# Binder notebook: a Thermoplasmata peptidase

The target is a peptidase from Thermoplasmata; the sequence shown may be one domain of it.

Target sequence: MKNSSSKLFSIEIFYHQVNEEVVQVVENALTNEYSDVLNVIVGGELALPGGTYDPSRRQYNAEGLLRYLLSRRNVDIMLWVVGEDLYVPGMNFVFGYAMYYKGAVLSIYRLPSWELMGKEAVHEVGHVLGLKHCRNRCVMRFSNTLWEAKMKPSHLCMSCKRKIKSLKGC

Starting binder: MREDVALSGVGGYRNAQGLRLFVRDDELVLERDGRRAAYPAEDPDEAIEALFAIGEFMEENPDLSFDEIVEAIEEYFE

Predicted complex (target, then binder):
């Protein structure tokens, strides 16, 4: 299929309990990595639905948050960056939870630096664009700990970049 | 694990008995008090899928022993 548009997917980004410096870091990181495939739309503040909170954990259910986010979908894909801690059943916590080709929720609650917040945003959006975890030196490497997240690159490897560029050809 | 989703940056699973389940170097690892069992996966997503499935199983069955969880992991990878 050939289309002269070099069509960009629109990603709408929502925030909750995230200061303006972090918003800028996230948006810059996404633009720097994905400008060939994404057009970023600022969605603004989106408060967390109370029904997803588990008081015994003091955490929000990431599956429920993603479902809520996607119920509001107006564009190709979505990202929700939140300042609260997240879980899914069977895990003590997660940084993020993504549905391929639809959207993701990312928590910055456990991320101690702006660099990590930008890096993990690139990672989550990589999943939304269809990338699985990668064995190369790549931002898509799985991180079990903050140390592992700090040590991985902030950018896609060439294999993952090639996969993302194939989306433009559609 | 839901086929159309991915997890990022998970803390693994630790129960009240001190059993810990996590992924490292594309292996699913079960540990307790220095005892360790490790199960290589074919790729990182398989290891994470196993972590999610076994972690949920451990959460639903909080009294399982190390050896009982090893049996569940072995069944998962067959």
């Amino acid at each position: 299929m050939k289309n002269s548009s070099s069509k960009l997917f629109s990603i709408e980004i929502f925030y909750h309990q995230v200061n303006e410096e972090v918003v800028q870091v996230v948006e810059n990181a996404l633009t720097n990595e994905y400008s060939d495939v994404l057009n970023v739309i600022v969605g603004g503040e989106l408060a967390l639905p109370g029904g997803t909170y588990d008081p015994s954990r003091r955490q929000y259910n990431a599956e429920g948050l993603l479902r809520y986010l996607l119920s509001r979908r107006n564009v190709d894909i979505m990202l929700w960056v939140v300042g609260e801690d997240l879980y899914v059943p069977g895990m003590n916590f997660v940084f993020g939870y993504a549905m391929y080709y639809k959207g993701a929720v990312l928590s910055i609650y456990r991320l101690p630096s702006w660099e990590l917040m930008g890096k993990e945003a690139v990672h989550e959006v990589g999943h939304v664009l269809g990338l699985k975890h990668c064995r190369n030196r790549c931002v898509m490497r799985f991180s079990n700990t903050l140390w592992e997240a700090k040590m991985k690159p902030s950018h896609l490897c060439m294999s993952c970049k090639r996969k993302i560029k194939s989306l433009k050809g559609c | 694990m839901r086929e159309d989703v991915a997890l990022s940056g998970v803390g693994g699973y630790r129960n009240a008995q001190g059993l810990r389940l996590f992924v490292r170097d594309d292996e699913l690892v079960l540990e307790r008090d220095g005892r360790r069992a490790a199960y290589p996966a074919e790729d990182p997503d398989e290891a994470i899928e196993a972590l999610f499935a076994i972690g949920e199983f451990m959460e639903e069955n909080p009294d399982l022993s190390f050896d009982e969880i090893v049996e569940a992991i072995e069944e998962y990878f067959e």

Every structure and every outcome below is computed; no binding has been measured.

## 1. D26E/D43P

The starting binder is the first reference. Its D26, in a loop, forms a salt bridge with target R135, and D43, in another loop, only grazes the same arginine. The variant lengthens the first side chain and makes the second a proline.

It is predicted to diminish binding, so the reference stands. Neither new side chain settles into a reliable position. D26E keeps the negative charge, whereas D43P removes one near R135, which may contribute; the pair cannot be separated.

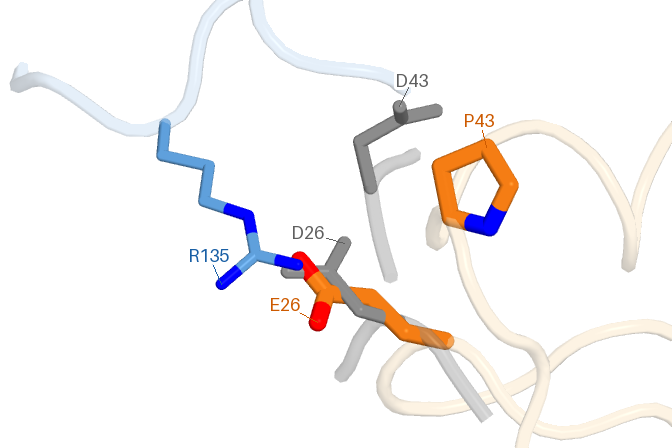
Close-up of D26E and D43P with target R135; the old side chains are gray, the new ones orange and the target blue. In every panel, a dashed line is a polar contact in that particular model; the text counts only contacts that most of the models share.

## 2. V10A/I48F

Binder V10, in a loop, touches target M91, V94 and F142. I48, on helix 1, lies against H133 and F142. One swap shrinks a nonpolar side chain and the other enlarges one.

The variant underperforms in silico, and the reference is unchanged. The model places neither new residue with confidence. Alanine offers less nonpolar surface than valine, a possible cause, but I48F may matter just as much.

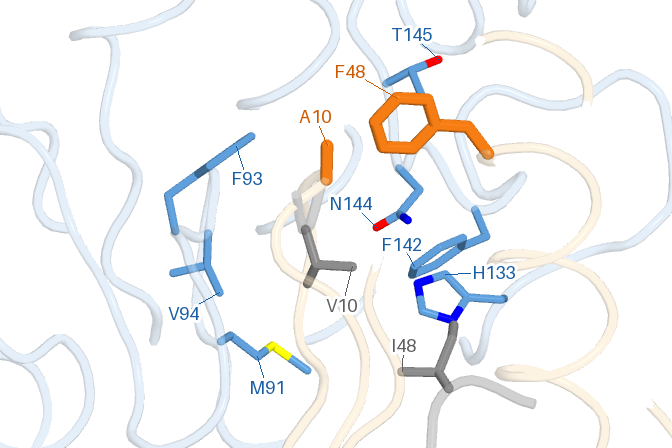
Close-up of V10A and I48F, with target M91, F93, V94, H133, F142, N144 and T145.

## 3. L7W

L7 sits on the binder's first strand, with its side chain against target V94 and Y97 and its backbone hydrogen-bonded to H133. The single swap puts a much larger aromatic there.

The variant is expected to be a weaker binder and is set aside. No dependable placement emerges for W7. Tryptophan's bulk may be too much for a site that holds leucine, though the missing contacts leave this open.

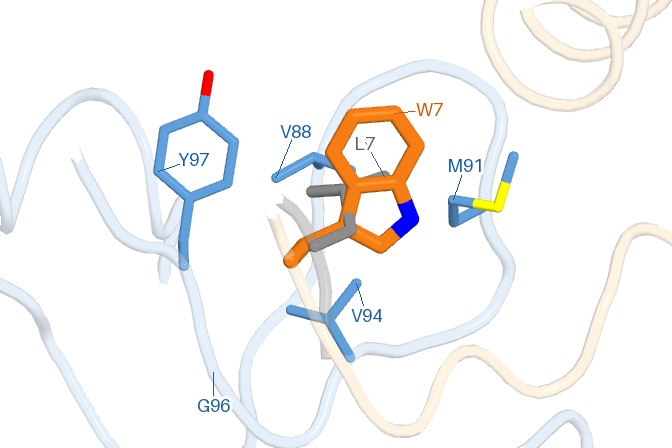
Close-up of L7W, with target V88, M91, V94, G96 and Y97.

## 4. D43Q/P44L

D43 still only grazes target R135, while P44, at the start of helix 1, rests against it. The variant replaces an acid with a neutral amide and a proline with a larger, flexible nonpolar residue.

It is predicted to destabilize the complex, so both swaps are dropped. Again neither side chain has a trustworthy position. Losing a negative charge near R135 could hurt, but the contacts do not show which swap is responsible.

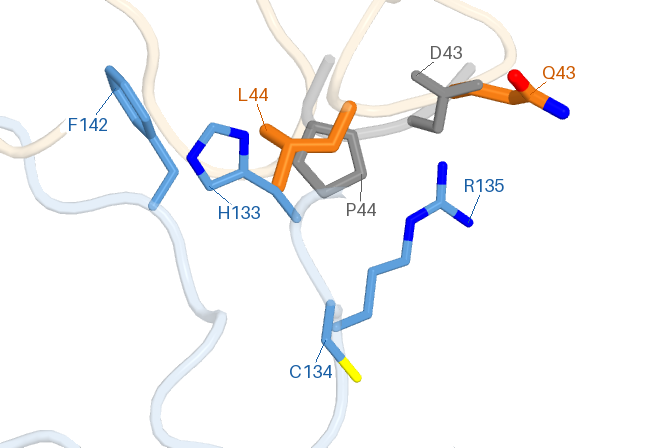
Close-up of D43Q and P44L, with target H133, C134, R135 and F142.

## 5. R14T/P44V

R14, on strand 2, reaches target N92 through a backbone hydrogen bond. P44 rests against R135. The variant shortens the first side chain, removing its charge, and gives the second position a compact branched one.

This variant outperforms in silico and becomes the new reference, carrying both swaps. T14 keeps the backbone bond to N92, and V44 now meets H133 and F142 instead of R135. Nonpolar valine probably suits the F142 ring, though the gain belongs to the pair. It comes despite the loss of L7's backbone bond to H133 and I48's contact with that histidine.

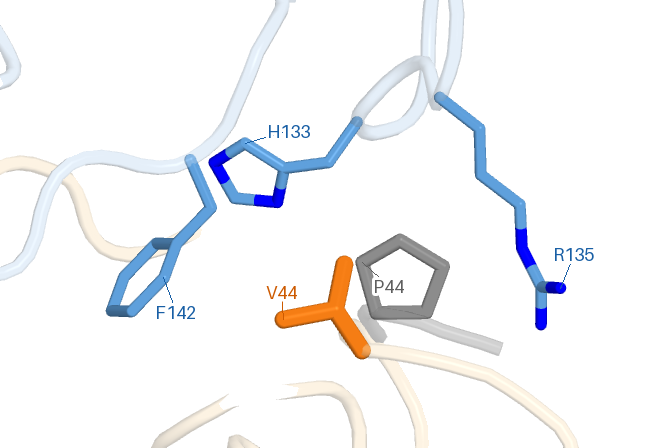
Close-up of P44V, with target H133, R135 and F142.

## 6. V44H/F52Y

In the new reference, V44 touches target H133 and F142, and F52, further along helix 1, covers V88 and M91. Both swaps bring in more polar side chains.

The variant is predicted to diminish binding by a large margin; V44 and F52 stay. Neither H44 nor Y52 finds a firm place. The likely problem is added polarity where the old residues met mostly nonpolar surface, but the damage cannot be divided between them.

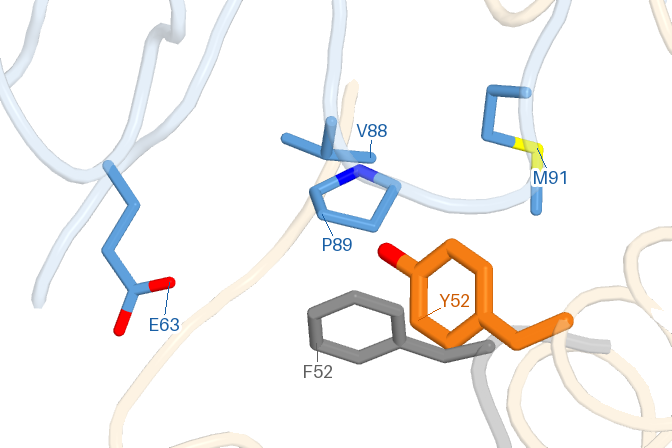
Close-up of F52Y, with target E63, V88, P89 and M91.

## 7. S8I/Y13F

S8, on strand 1, pairs backbone to backbone with target F95 and G96, touches G96, and hydrogen-bonds to H123 and E124. Y13, on strand 2, lies over G90 and M91. The variant gives S8 a nonpolar side chain and takes the hydroxyl off Y13.

It is expected to be a weaker binder, and the reference remains as it was. F13 keeps both of Y13's contacts, but I8 holds no steady contact with the target. Isoleucine's side chain cannot hydrogen-bond as serine's can, which probably accounts for part of the loss. V5 also loses its contact with M99.

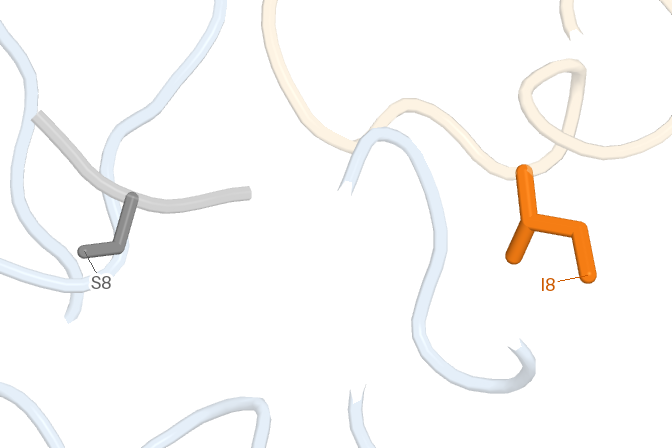
Close-up of S8I, with the old binder laid onto the new pose; no target residue is close enough to be drawn.

## 8. F52W

F52 covers target V88 and M91. This single swap keeps an aromatic but makes it larger and adds a ring nitrogen that can hydrogen-bond.

The variant is predicted to boost binding strongly, and F52W joins the reference. W52 keeps V88 and M91, adds Y97, and hydrogen-bonds to the backbone of P89. The larger aromatic surface and the new bond are the likely reasons, outweighing the loss of V5's contact with M99 and V23's backbone bond to N144.

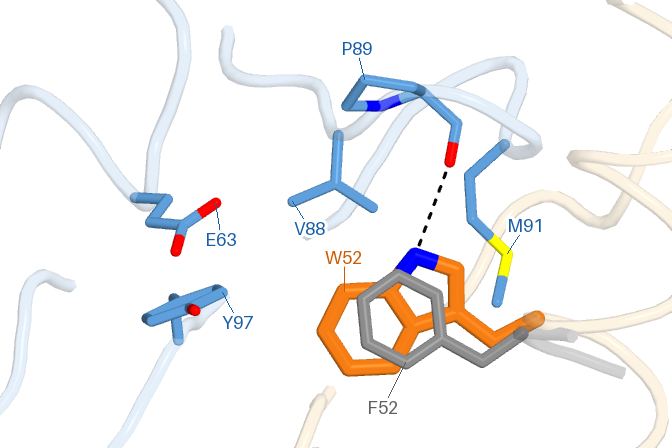
Close-up of F52W, with target E63, V88, P89, M91 and Y97.

## 9. L19Q/E56V

L19, on strand 3, has no steady contact with the target. E56, on helix 1, rests against target P89. One swap makes a nonpolar residue polar; the other replaces a charged residue with a small nonpolar one.

The variant is expected to be a stronger binder, and both swaps enter the reference. Q19 still touches nothing on the target, and V56 only brushes P89 and G90. Elsewhere, the backbones of G11 and G12 each gain a hydrogen bond to N92. The direct contacts do not explain the gain or assign it to either swap.

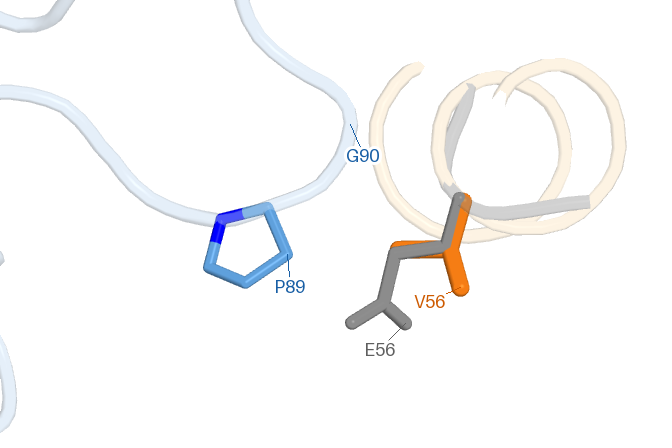
Close-up of E56V, with target P89 and G90.

## 10. L7H

In the current reference, L7 touches target Y97. The single swap replaces leucine with a polar aromatic ring.

The variant is predicted to destabilize the complex, so L7 stays. Yet H7 touches more of the target than leucine did: V88, M91, V94 and Y97. Histidine's polarity may be poorly matched to these largely nonpolar neighbours. Hydrogen bonds from G11, G12 and T14 to N92 also disappear, while V5 regains M99.

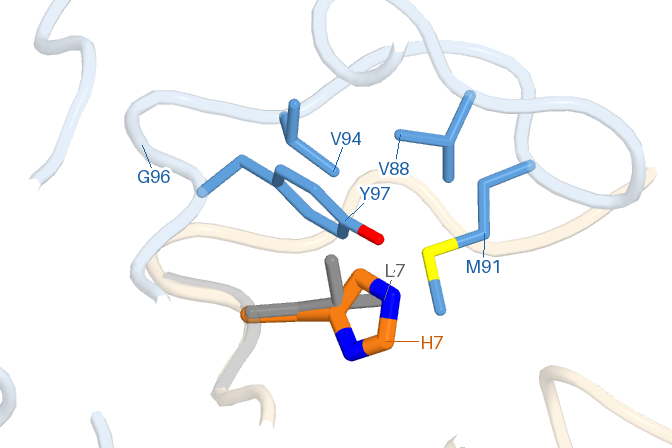
Close-up of L7H, with target V88, M91, V94, G96 and Y97.

## 11. V10Y/D25I

V10 touches target M91 and F142. D25, in a loop, hydrogen-bonds to N144 through both its backbone and its side chain. The variant puts a large aromatic at the first position and a nonpolar residue at the second.

It underperforms in silico and is not carried forward. Y10 leaves M91 for F95, S143 and N144 while keeping F142. I25 merely skims N144, and its side chain cannot replace aspartate's hydrogen bond, a likely part of the cost. G11 also loses its backbone bonds to N92 and F93, so V10Y may share the blame.

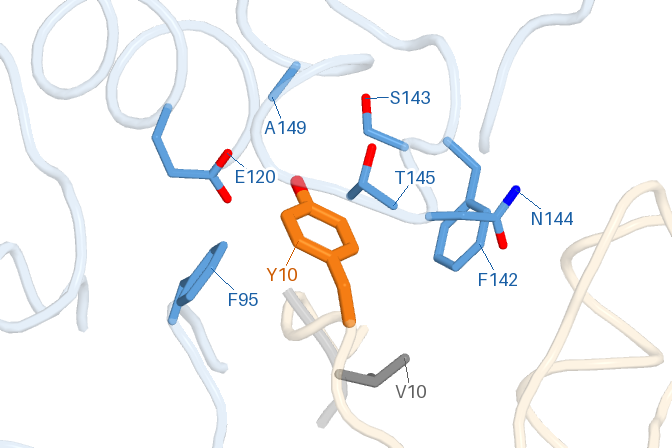
Close-up of V10Y, with target F95, E120, F142, S143, N144, T145 and A149.

## 12. V10L/I48G

V10 touches target M91 and F142, and I48 also lies against F142. The variant slightly enlarges the first side chain and removes the second altogether.

It is predicted to diminish binding, leaving the reference intact. L10 keeps both of valine's contacts, whereas G48 has none. Losing nonpolar surface beside F142 is a plausible cause, but D25's bonds to N144 vanish too, and V10L is not tested alone.

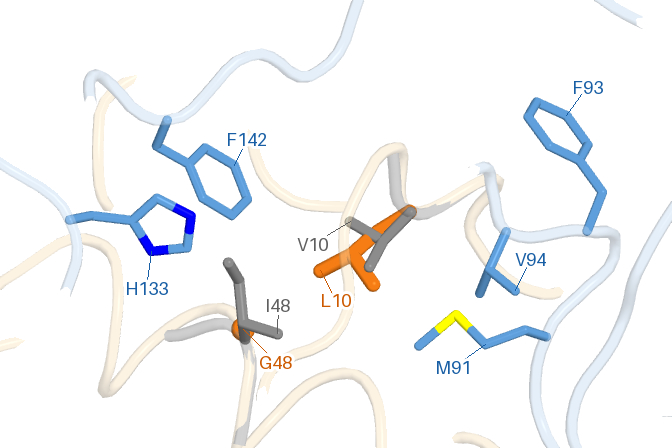
Close-up of V10L and I48G, with target M91, F93, V94, H133 and F142.

## 13. V5I

V5, on strand 1, rests against target Y97. Isoleucine is one carbon larger and equally nonpolar.

The variant is predicted to bind about as well as the reference, which is kept. I5 holds Y97 and adds M99, and V56 makes firmer contact with P89. So modest a change in size may simply be tolerated; the extra contacts bring no clear predicted benefit.

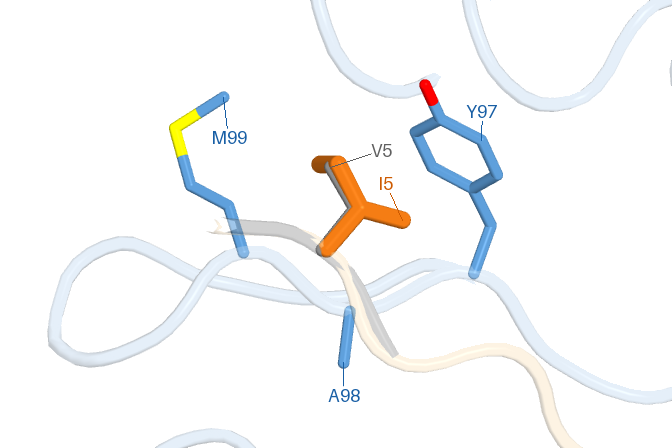
Close-up of V5I, with target Y97, A98 and M99.

## 14. G9A/G12P

Both glycines lie in the loop after strand 1. G9 pairs backbone to backbone with target F95, and G12 does so with N92, to which it also makes a further backbone hydrogen bond. The variant adds a methyl group at one and a rigid ring at the other.

It is predicted to destabilize the complex severely, so both glycines remain. A9 touches F95 but loses the backbone pairing; P12 barely reaches N92 and N144. Proline lacks the backbone N–H of other residues, a likely contributor. Neighbouring G11 and T14 lose bonds as well, and the two swaps cannot be judged apart.

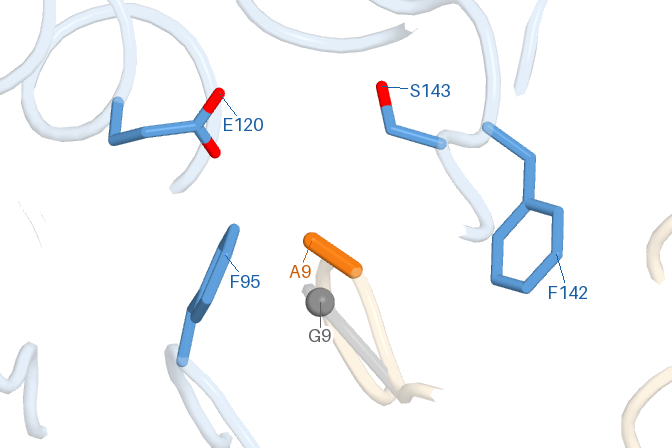
Close-up of G9A, with target F95, E120, F142 and S143.

## 15. D45Y/V56F

D45, on helix 1, touches target K132 and H133 and hydrogen-bonds to both the backbone and the side chain of H133. V56 only brushes P89 and G90. Both swaps install large aromatics.

The variant is expected to be a much weaker binder and is rejected. Y45 keeps K132 but loses H133 entirely, while F56 gains a fuller contact with P89. Loss of aspartate's negative charge and hydrogen bonds is the likely main cost, though V56F is not excluded.

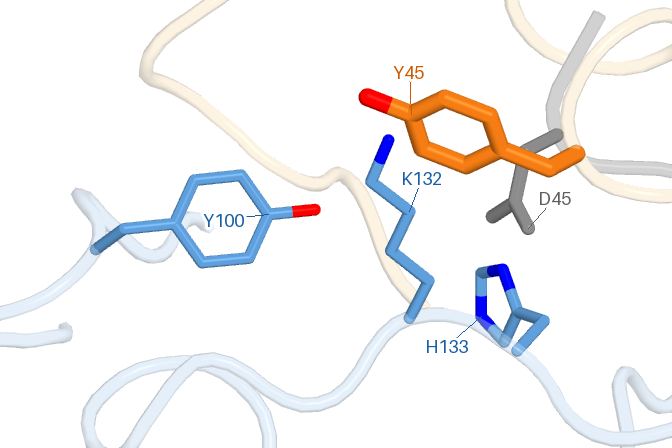
Close-up of D45Y, with target Y100, K132 and H133.

## 16. A6R/R24N

A6, on strand 1, pairs backbone to backbone with target A98 and touches Y100 and H127. R24, on strand 3, just grazes N144. The variant adds a long positive side chain at one site and removes one at the other.

Predicted binding is essentially level with the reference, which is retained. R6 keeps the A98 pairing and H127, but trades Y100 for K132, whose charge matches its own. That repulsion may offset the added contact. N24 still only grazes N144.

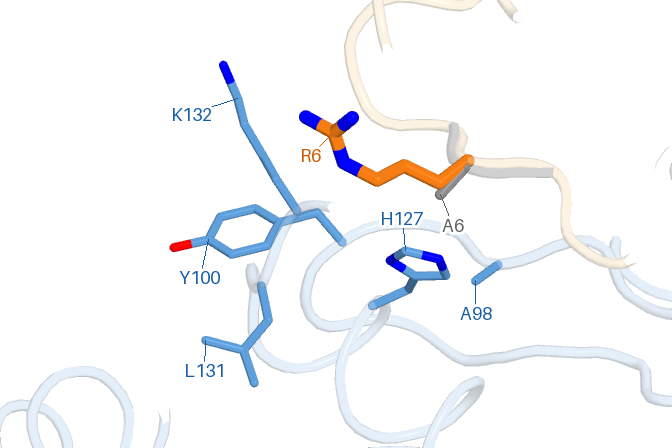
Close-up of A6R, with target A98, Y100, H127, L131 and K132.

## 17. V10I/D45F

V10 touches target M91 and F142, and D45 touches K132 and hydrogen-bonds to H133. The variant slightly enlarges the first and replaces the acid with a nonpolar aromatic.

It underperforms in silico by a wide margin, so the reference stands. I10 keeps both of valine's contacts; F45 loses K132 and H133 and just grazes Y100. Phenylalanine cannot supply aspartate's charge or side-chain hydrogen bonds, the likelier source of the drop.

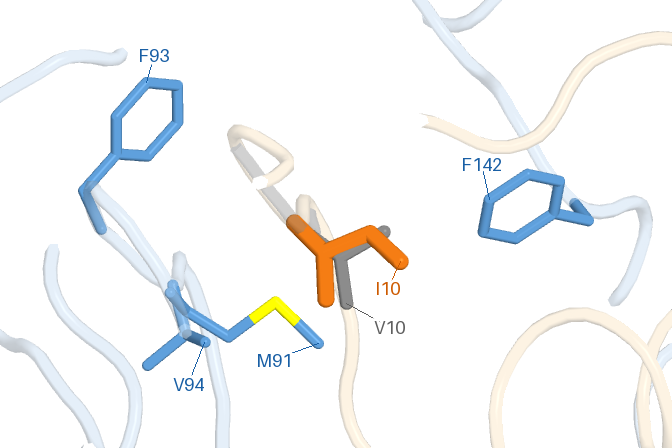
Close-up of V10I, with target M91, F93, V94 and F142.

## 18. D4Y

D4, in the loop before strand 1, pairs backbone to backbone with target Y100. The single swap exchanges its small acidic side chain for a large aromatic.

The variant is predicted to perform on a par with the reference, which is not replaced. Y4 keeps the backbone pairing and adds side-chain contact with Y100. Since the pairing does not depend on the side chain, the swap may change little that matters.

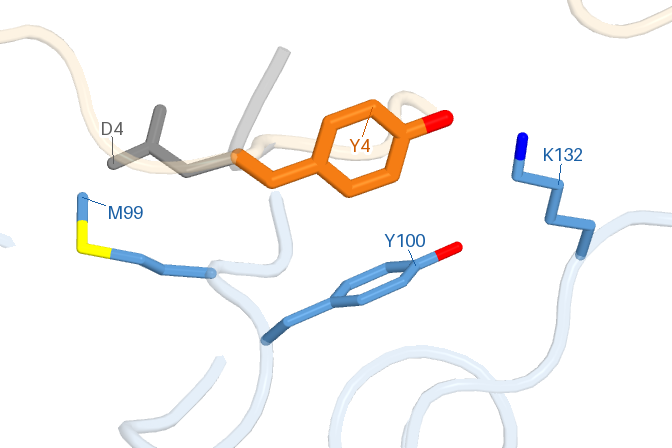
Close-up of D4Y, with target M99, Y100 and K132.

## The best design

The best design is the reference set in entry 9, carrying R14T, P44V, F52W, L19Q and E56V. It is predicted to be a far stronger binder than the starting design.

Final binder: MREDVALSGVGGYTNAQGQRLFVRDDELVLERDGRRAAYPAEDVDEAIEALWAIGVFMEENPDLSFDEIVEAIEEYFE

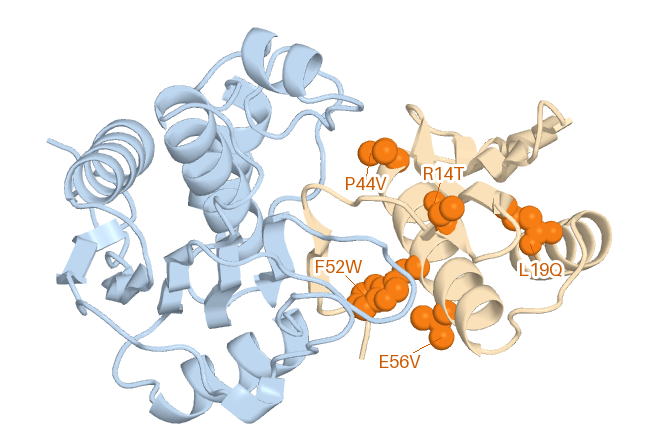
The whole final complex, with the target pale blue, the binder pale orange and the side chains that differ from the start shown as orange spheres.

## What this target wants from a binder

The predictions favor a strand laid along target residues F95 to Y100, held by backbone pairing from binder positions 4, 6, 8 and 9. Where that pairing survives, side chains have some freedom: D4Y and V5I are neutral, as is A6R alongside R24N. Position 8 favors a small polar residue, near H123 and E124. These two belong to an HEVGH stretch, which matches the zinc-binding motif of many metallopeptidases.

The turn at G9, G11 and G12 is best left as glycine, since the G9A/G12P pair costs both backbone pairings. Position 7 favors leucine over either tryptophan or histidine.

On helix 1, position 52 carries the clearest lesson: tryptophan, tested alone, is strongly favored over phenylalanine against V88, M91 and Y97. Position 45 favors aspartate facing H133; both aromatic replacements do much worse, though each came with another swap. Valine at 44 and isoleucine at 48 appear to suit the nonpolar face of F142, again judged only from paired swaps. Valine also remains the choice at 10, where alanine, tyrosine, leucine and isoleucine all appeared in losing pairs, none tested alone.

Acids at 25 and 26 look worth keeping for N144 and R135, with the same caution. E59, which bridges to R57, was never varied. What the predictions advise against is polarity facing the nonpolar patch, loss of the acid at 45, and changes that break the backbone pairing.